# Designing a Minibinder for a DUF47 Domain Protein, One Mutation at a Time

The target is a DUF47 domain-containing protein from the Terrabacteria group, and the binder is a 92-residue helical minibinder.

Target sequence: MPPLWRVARPSAATVPAGMRFRLVPTDDRFFDLFAQSAANVAEAARRLRDRVTAPTDADARHDRVRECERTGDELTHEILTRLNSTFVTPFDREDIHALAEELDDVVDDMLEVSLRMQLLSVSEPLHELGEQADLLVQMADETVGLVDRLESMKGVQPYLERIDRLESEGDAVYRRTVARLFSGEFEALDVLRWKDIVEAMEAALNTIEDISNVVEAIVLKHA

Starting binder sequence: MDEELIAFAFEFQEAIRRIPRRYRELREMLRYGFYRIFEALEQGDREEARRLARELINELRRVISSPSAAEEEKRYAQTFLRKMQELQELLR

Here is the predicted structure of the unmutated complex.
């Protein structure tokens, strides 16, 4: 159970000696909010994978992704509101803002994929979208672990390396997919549809990598 | 569909991508209208495509005249209104 000084700001007259060092609000709230946002990103990624791979219930699966977007928006609002009202922050205010924005952006990117699929009317599935979705889930799970390391600022390198490798795999899938779309195998409107969707998924993968770059920069500043 | 319509479609899609994220509703409106129009053209229903083009033009005019829309958002809507007028000519 955390000591009471971590959850309150009592007057100095009533504070045990040890609690006087902790009268300033702790930064646990920011790290907790970032952990919640990263978990929401991972949940959104799984719901998006369900959306892109399932043959049925497109509207219901879309709504499940949108729920994560609403949750992410609320978490981002809370982080930024707290930032405006907090005098002492655990790391640079610009970095807190950037991390919150990137975490919000990736869920928006995931919702965008689902929105574009709602407009989709194609005769057959594109298996590469499932490959991208699997990579997205893996990168999102690594992001949870990475964000969990942010408070200590230690042990981030394995997560950064795995995210980098996964992004490289995603880039390869994306390039191969675009090449196949323009191979002559598809009718023009289907090329337009799939290119739009595949580009949205690639954007989501790139935004996860951007999150990792922000975390890396924060950690380097504190090295 | 003829090559001129196909080229228009790819250009339109790329132009939507350039709209900033903060104008998601405008992006969604344009994407929805675009795919409905081009689905109608794929099905050979040129009259439905013309009707859907007019509908999207009307939506763009509502954005342009909205007191609550950002000035930058209105500039994007005006750009797409011009693109839709080009499409109307291609559909004649």
């Amino acid at each position: 159970m955390p000591p009471l000084w971590r959850v309150a700001r009592p007057s100095a007259a009533t504070v045990p000696a040890g609690m006087r060092f902790r009268l300033v609000p702790t930064d646990d709230r920011f790290f907790d909010l970032f952990a919640q946002s990263a978990a929401n990103v991972a949940e959104a990624a799984r719901r998006l994978r369900d959306r892109v791979t399932a043959p049925t219930d497109a509207d219901a699966r879309h709504d499940r992704v949108r729920e994560c977007e609403r949750t992410g928006d609320e978490l981002t609002h809370e982080i930024l509101t707290r930032l405006n009202s907090t005098f002492v922050t655990p790391f640079d205010r610009e970095d807190i803002h950037a991390l919150a924005e990137e975490l919000d952006d990736v869920v928006d990117d995931m919702l965008e994929v689902s929105l574009r699929m709602q407009l989709l009317s194609v005769s057959e599935p594109l298996h590469e979208l499932g490959e991208q979705a699997d990579l997205l889930v893996q990168m999102a799970d690594e992001t949870v672990g990475l964000v969990d390391r942010l408070e200590s600022m230690k042990g981030v390198q394995p997560y950064l390396e795995r995210i980098d490798r996964l992004e490289s795999e995603g880039d390869a899938v994306y390039r191969r997919t675009v090449a196949r779309l323009f191979s002559g195998e598809f009718e023009a409107l289907d090329v337009l549809r799939w290119k739009d969707i595949v580009e949205a998924m690639e954007a989501a993968l790139n935004t996860i990598e951007d999150i990792s770059n922000v975390v890396e920069a924060i950690v380097l500043k504190h090295a | 569909m003829d090559e001129e319509l196909i080229a228009f479609a790819f250009e339109f899609q790329e132009a939507i991508r350039r709209i900033p994220r903060r104008y998601r509703e405008l992006r969604e409106m344009l994407r929805y209208g675009f795919y409905r129009i081009f689905e109608a053209l794929e099905q050979g229903d040129r009259e439905e495509a013309r009707r859907l083009a007019r509908e999207l033009i009307n939506e763009l005019r509502r954005v342009i005249s909205s007191p609550s829309a950002a000035e930058e958002e209105k500039r994007y809507a005006q750009t797409f209104l011009r693109k839709m007028q080009e499409l109307q000519e291609l559909l004649r």

No laboratory measurements stand behind this text: the structures and the effects on binding are all computational predictions.

## The site

The target offers a greasy patch, formed by F182, A188, L189, V191 and L192, with charged residues R193, K195, D196 and E199 close by. A second stretch carries the acids D105, D108, D109 and E112, followed by L119 and L120.

The starting binder meets this surface mainly with its first two helices. On helix 1, I6 and F10 rest on the greasy patch, while Q13 hydrogen-bonds to the backbone of L192. On helix 2, R24 and R31 pair with target acids, Y35 hydrogen-bonds to D196 and the L192 backbone, and E42 forms a salt bridge with R193. R21, in the loop between the helices, pairs with D105 and D109.

Each round changes the best design so far. A mutation is carried forward only if the new design is predicted to be better.

## F10->V

F10 sits on helix 1 against the target's F182, V191 and L192. What happens if this aromatic ring becomes a small, branched valine?

The mutation is predicted to destabilize the complex by a large margin, so F10 stays. The model finds no reliable position for V10, and the three contacts of the ring go with it. Valine is probably too small to fill the space the ring occupied.

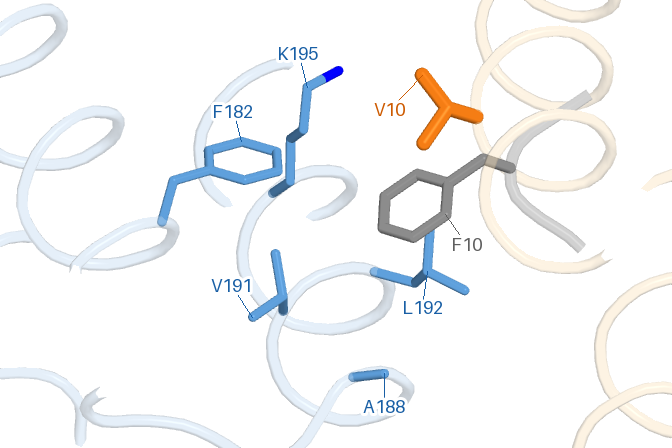
Close-up of F10->V, with the old side chain in gray, the new one in orange and target residues F182, A188, V191, L192 and K195 in blue. Each close-up shows one of several predicted models, with close polar atoms joined by dashes; only those that persist from model to model count as bonds in the text.

## F10->L

Can leucine, larger than valine but not aromatic, do the job at the same position?

Predicted affinity decreases, and the best design so far is unchanged. L10 still rests on L192 but no longer reaches F182 or V191. Elsewhere, the binder's Y35 loses its hydrogen bond to the L192 backbone. The likely reason is again lost size: leucine covers less of the patch than phenylalanine.

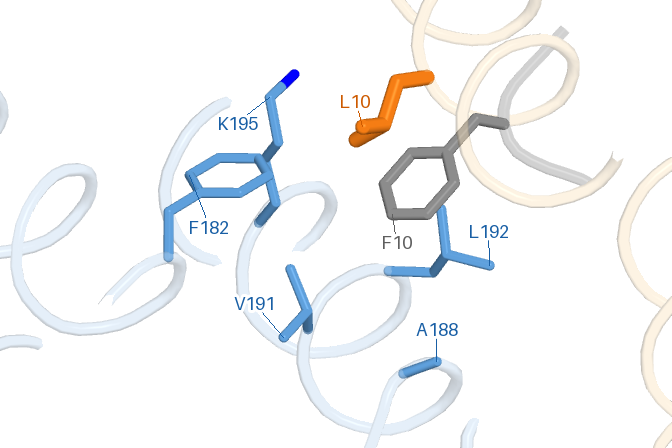
Close-up of F10->L beside target residues F182, A188, V191, L192 and K195.

## E42->M

E42, on helix 2, touches L189 and forms a salt bridge with R193, but it also lies near the like-charged D190. Is a greasy, uncharged methionine a good exchange?

This mutation is computed to be unfavorable, and E42 is retained. M42 lies against both L189 and R193, yet the salt bridge is gone. R31 also loses its salt bridge with D196, and Y35 its bond to the L192 backbone, despite new contacts from F10 and F38. The extra greasy contact probably does not repay the lost charge pairing.

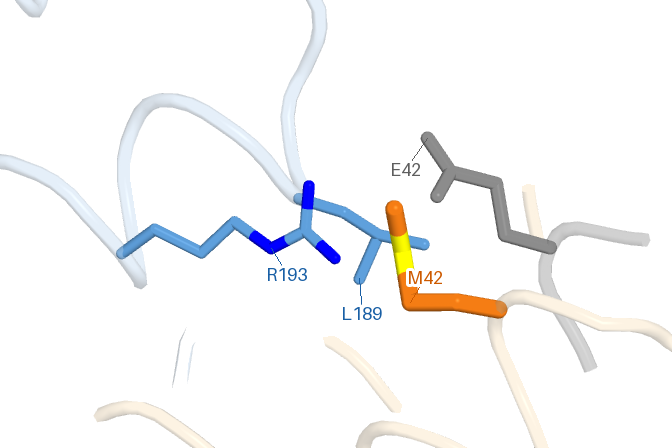
Close-up of E42->M beside target residues L189 and R193.

## Q13->D

Q13, on helix 1, hydrogen-bonds to the L192 backbone and touches L192 and D196. Does a shorter, negatively charged aspartate suit this spot?

The modelled interaction gets weaker, so the mutation is dropped. D13 has no dependable position, and Q13's contacts disappear. A likely problem is the new negative charge close to the target's own acid, D196.

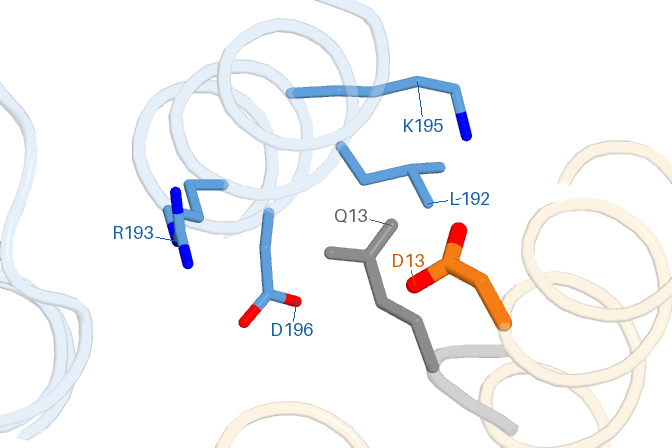
Close-up of Q13->D beside target residues L192, R193, K195 and D196.

## E14->R

E14 is on helix 1, only grazing the target's K195. What follows from reversing its charge?

A large predicted loss follows, and the best design so far keeps E14. The model cannot settle R14 in any clear position. Bringing a positive charge toward the positive K195 is the probable fault.

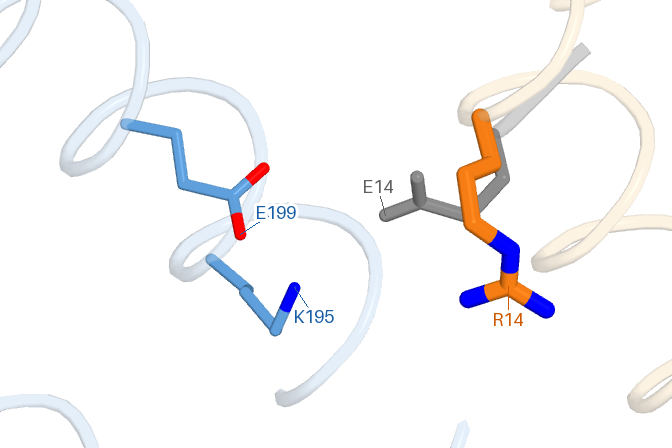
Close-up of E14->R beside target residues K195 and E199.

## M84->I

M84 lies on helix 4 and has no steady contact with the target. Does swapping it for isoleucine matter?

Predicted affinity hardly moves, and the mutation is not kept. I84 makes no steady contact either. R21 gains a hydrogen bond to T207, but with no visible benefit. A greasy-for-greasy swap away from the interface would be expected to do little.

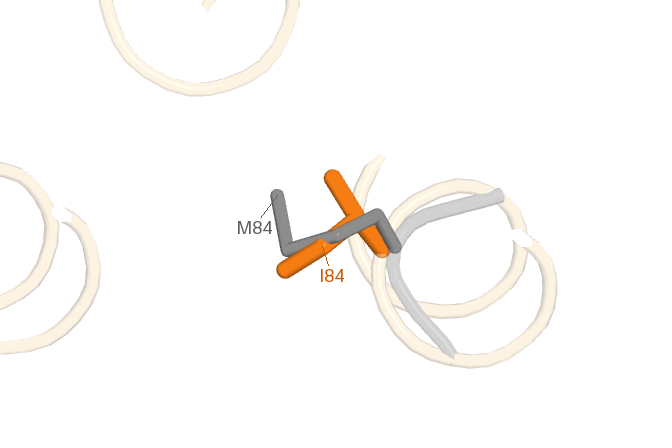
M84->I, with the old binder laid onto the new pose; no target residue is close enough to be drawn.

## I6->F + Q43->A

I6, on helix 1, touches only A188, while Q43, on helix 2, has no steady target contact. What does the pair do when I6 becomes phenylalanine and Q43 becomes alanine?

Together they are computed to be favorable, and both are carried forward. F6 now reaches F182 and L192 as well as A188, and F10 adds a contact with K195. A43 still touches nothing on the target. The larger ring at position 6 is the more visible source of the gain, but the two mutations are never separated.

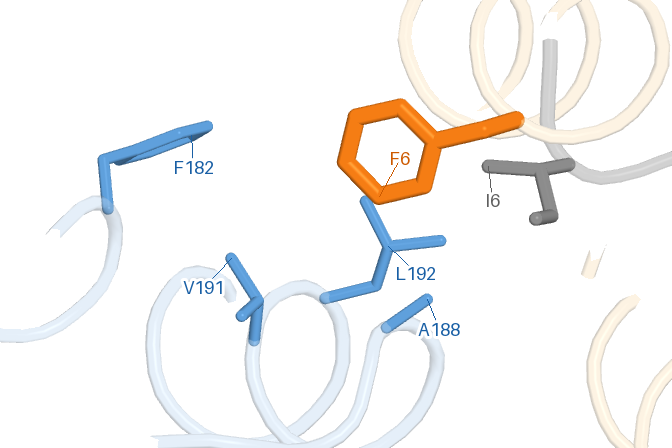
Close-up of I6->F beside target residues F182, A188, V191 and L192.

## Q13->R + E39->L

Q13 keeps its bond to the L192 backbone, and E39, on helix 2, forms a salt bridge with R193. What if the first becomes arginine and the second leucine?

The pair is predicted to destabilize the complex severely, and neither mutation is kept. Neither new side chain has a trustworthy position, and the contacts of both old ones vanish. Losing the negative charge that pairs with R193 may contribute, but the round cannot divide the blame.

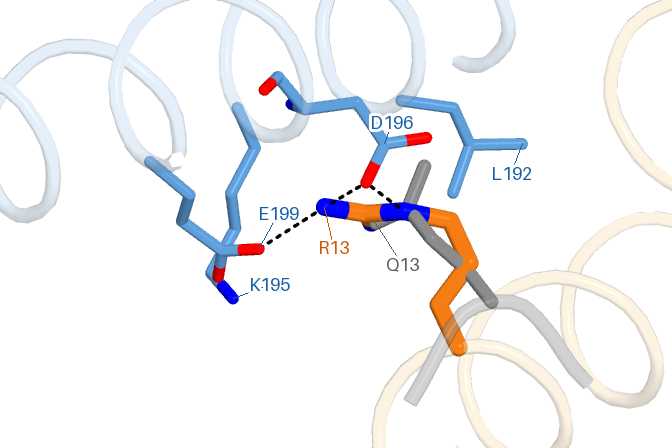
Close-up of Q13->R beside target residues L192, K195, D196 and E199.

## F6->R

F6 now covers F182, A188 and L192. Could a long, positively charged arginine replace it?

The modelled interaction becomes much weaker, and F6 remains. R6 has no well-defined place, and all three contacts are lost. A charged group is probably a poor match for this greasy surface.

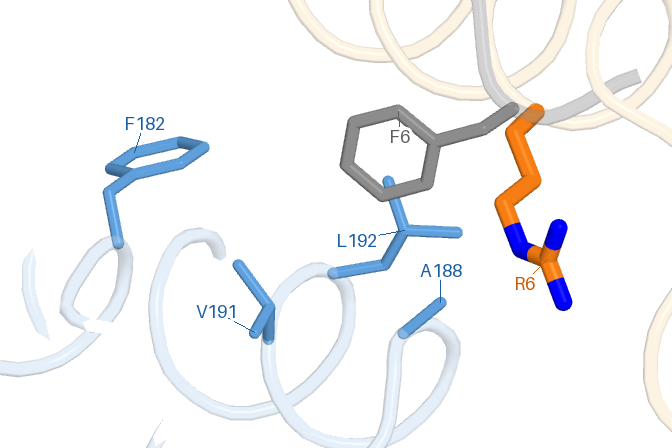
Close-up of F6->R beside target residues F182, A188, V191 and L192.

## E14->V

In the current best design, E14 forms a salt bridge with K195 but also sits near the like-charged E199. Does an uncharged valine improve matters?

It brings a large predicted loss, and E14 stays. V14 has no steady contact with the target, and a new touch between Y35 and D196 does not compensate. The missing salt bridge is the likeliest cause, evidently outweighing any relief from E199.

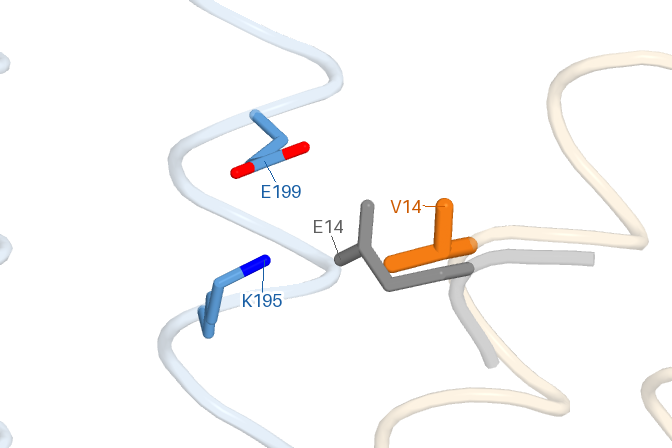
Close-up of E14->V beside target residues K195 and E199.

## R27->K + Q78->R

R27, on helix 2, sits near the like-charged R116, and Q78, on helix 4, has no steady target contact. Do lysine at 27 and arginine at 78 change anything?

The computed result is essentially level, so the best design so far stands. K27 no longer crowds R116, but neither new side chain gains a steady contact. Both mutations probably matter little because neither position holds on to the target.

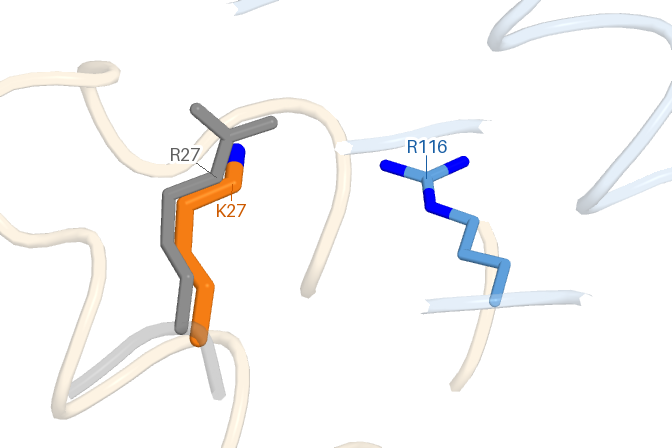
Close-up of R27->K beside target residue R116.

## F34->L

F34, on helix 2, only grazes L192. Is its aromatic ring dispensable?

Predicted affinity falls, and F34 is kept. L34 has no steady contact itself, while F10 loses L192 and F38 loses L189; A9 gains a touch on L192. The smaller side chain may support its neighbors less well, though that remains a guess.

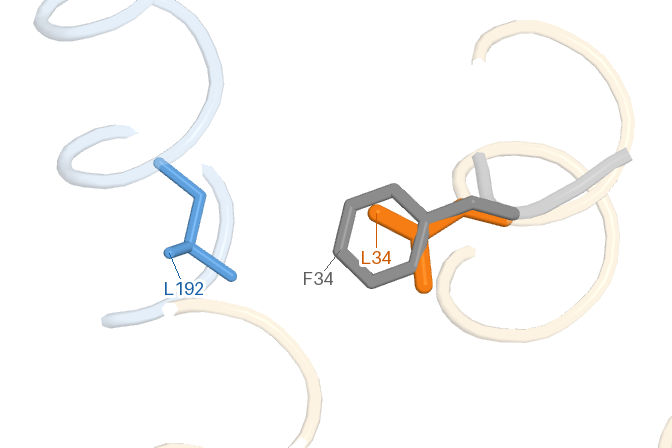
Close-up of F34->L beside target residue L192.

## M1->F

M1, at the loop that starts the binder, rests on A188 and L189. Would phenylalanine do better there?

The prediction shows no real change, and M1 stays. F1 touches the same two residues, while F38 lets go of L189. Both side chains are large and greasy, which may be why they score alike.

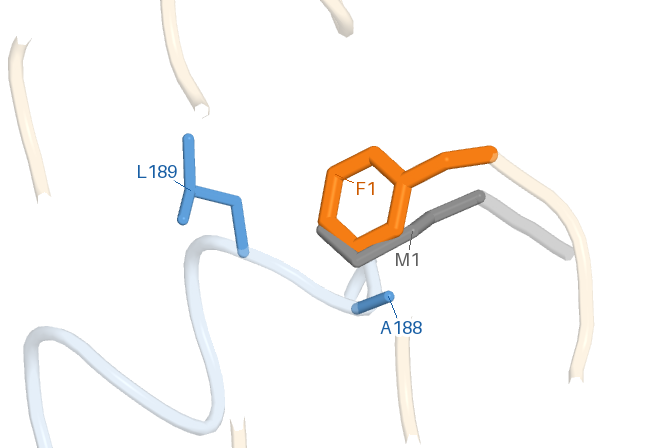
Close-up of M1->F beside target residues A188 and L189.

## Y35->W

Y35, on helix 2, touches L120, L189 and R193 and hydrogen-bonds to the L192 backbone. What does a larger aromatic, tryptophan, do?

It is predicted to stabilize the complex, and W35 joins the best design so far. It touches L120, L192 and R193 and hydrogen-bonds to D196, giving up the backbone bond. Q13 loses its contact with D196. Tryptophan's larger ring system, still able to hydrogen-bond, plausibly suits this mixed greasy and polar spot.

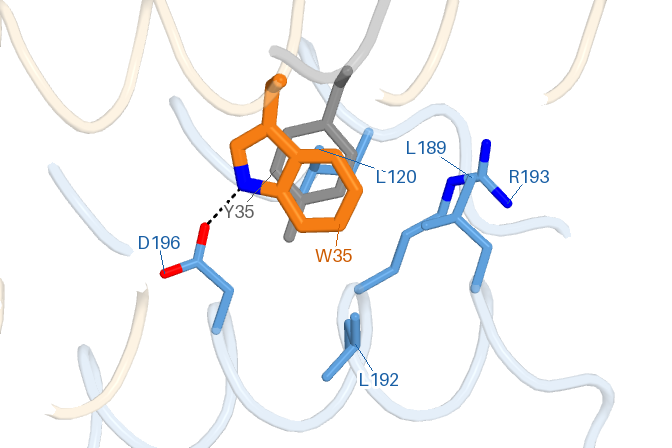
Close-up of Y35->W beside target residues L120, L189, L192, R193 and D196.

## Q13->F

Q13 still holds the L192 backbone. Would a bulky aromatic ring be a better neighbor for L192?

The mutation is computed to be strongly unfavorable, and Q13 remains for now. F13 only brushes L192. M1 and F38 pick up contacts with L192, but F10 loses its own, and E39 loses its salt bridge with R193. The ring may simply be too bulky here, disturbing its neighbors.

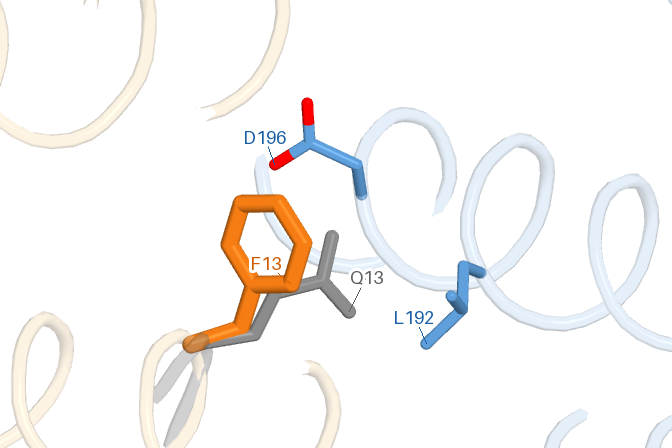
Close-up of Q13->F beside target residues L192 and D196.

## Q13->L

What about leucine, greasy like phenylalanine but smaller?

This time there is a predicted gain, and L13 is carried forward. The contacts do not fully explain it: L13 lightly touches L192 and D196, the backbone hydrogen bond is lost, and M1 adds a contact with A188. A modest, uncharged side chain may fit where a ring does not.

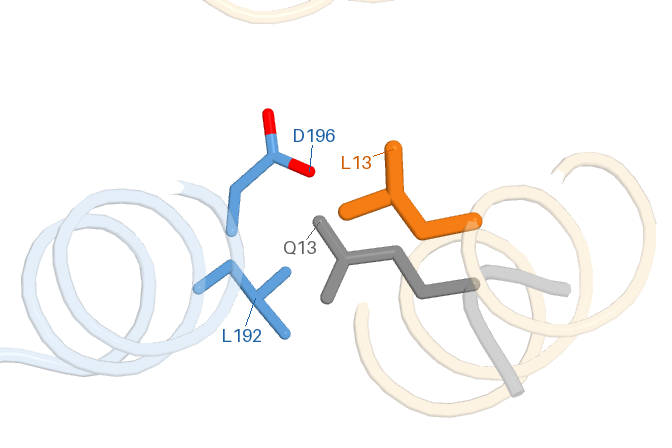
Close-up of Q13->L beside target residues L192 and D196.

## E28->M + W35->Y

E28, on helix 2, lies near the like-charged E112, and W35 spans L119, L120, L189, L192 and R193 while bonding to D196. What if E28 becomes methionine and W35 returns to tyrosine?

The pair weakens the modelled interaction, and both are set aside. M28 loses the unfavorable charge but gains only a faint touch on L115. Y35 recovers the L192 backbone bond and keeps the one to D196, but no longer rests on L119 or L192. The smaller ring is a plausible cause, although the shared round leaves this unproven.

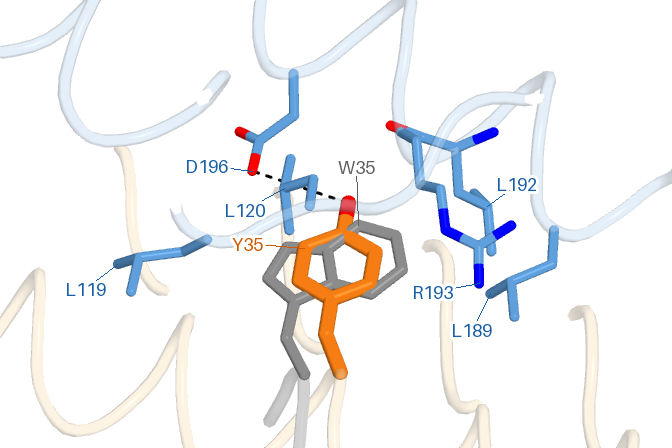
Close-up of W35->Y beside target residues L119, L120, L189, L192, R193 and D196.

## The final design

The overall best is the design carrying I6->F, Q43->A, Y35->W and Q13->L. Its predicted affinity is far better than that of the starting binder.

Final binder sequence: MDEELFAFAFEFLEAIRRIPRRYRELREMLRYGFWRIFEALEAGDREEARRLARELINELRRVISSPSAAEEEKRYAQTFLRKMQELQELLR

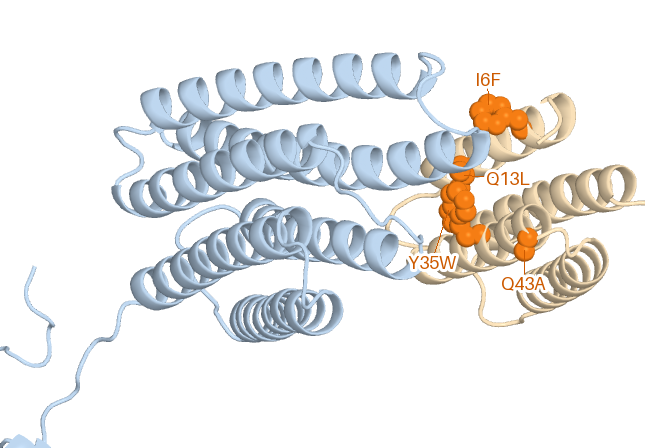
The whole final complex, with the target in pale blue, the binder in pale orange and the side chains that differ from the start as orange spheres.

## What this target wants from a binder

The predictions favor large aromatic side chains over the greasy patch. Phenylalanine at 10 outperforms both valine and leucine. Position 6 appears to want phenylalanine too, though its gain came alongside Q43->A; arginine there is clearly disfavored. At 35, tryptophan beats tyrosine in the round that tests it alone. F34 is also worth keeping, despite its slight contact.

Size is not welcome everywhere. At 13, leucine is favored over glutamine, while aspartate and phenylalanine both lose; arginine fails only in company with E39->L, so its own effect is unknown.

Charges should answer the target's. The predictions favor glutamate at 14, facing K195, and at 42, facing R193. E39 also pairs with R193, but was never tested alone. R21, R24 and R31 pair with target acids in the final model and look worth keeping, though no round tests them.

Position 1 accepts methionine or phenylalanine equally, and M84->I makes little difference. The main things to avoid are shrinking the aromatic at 10, placing a charge at 6, and removing or reversing the charge at 14.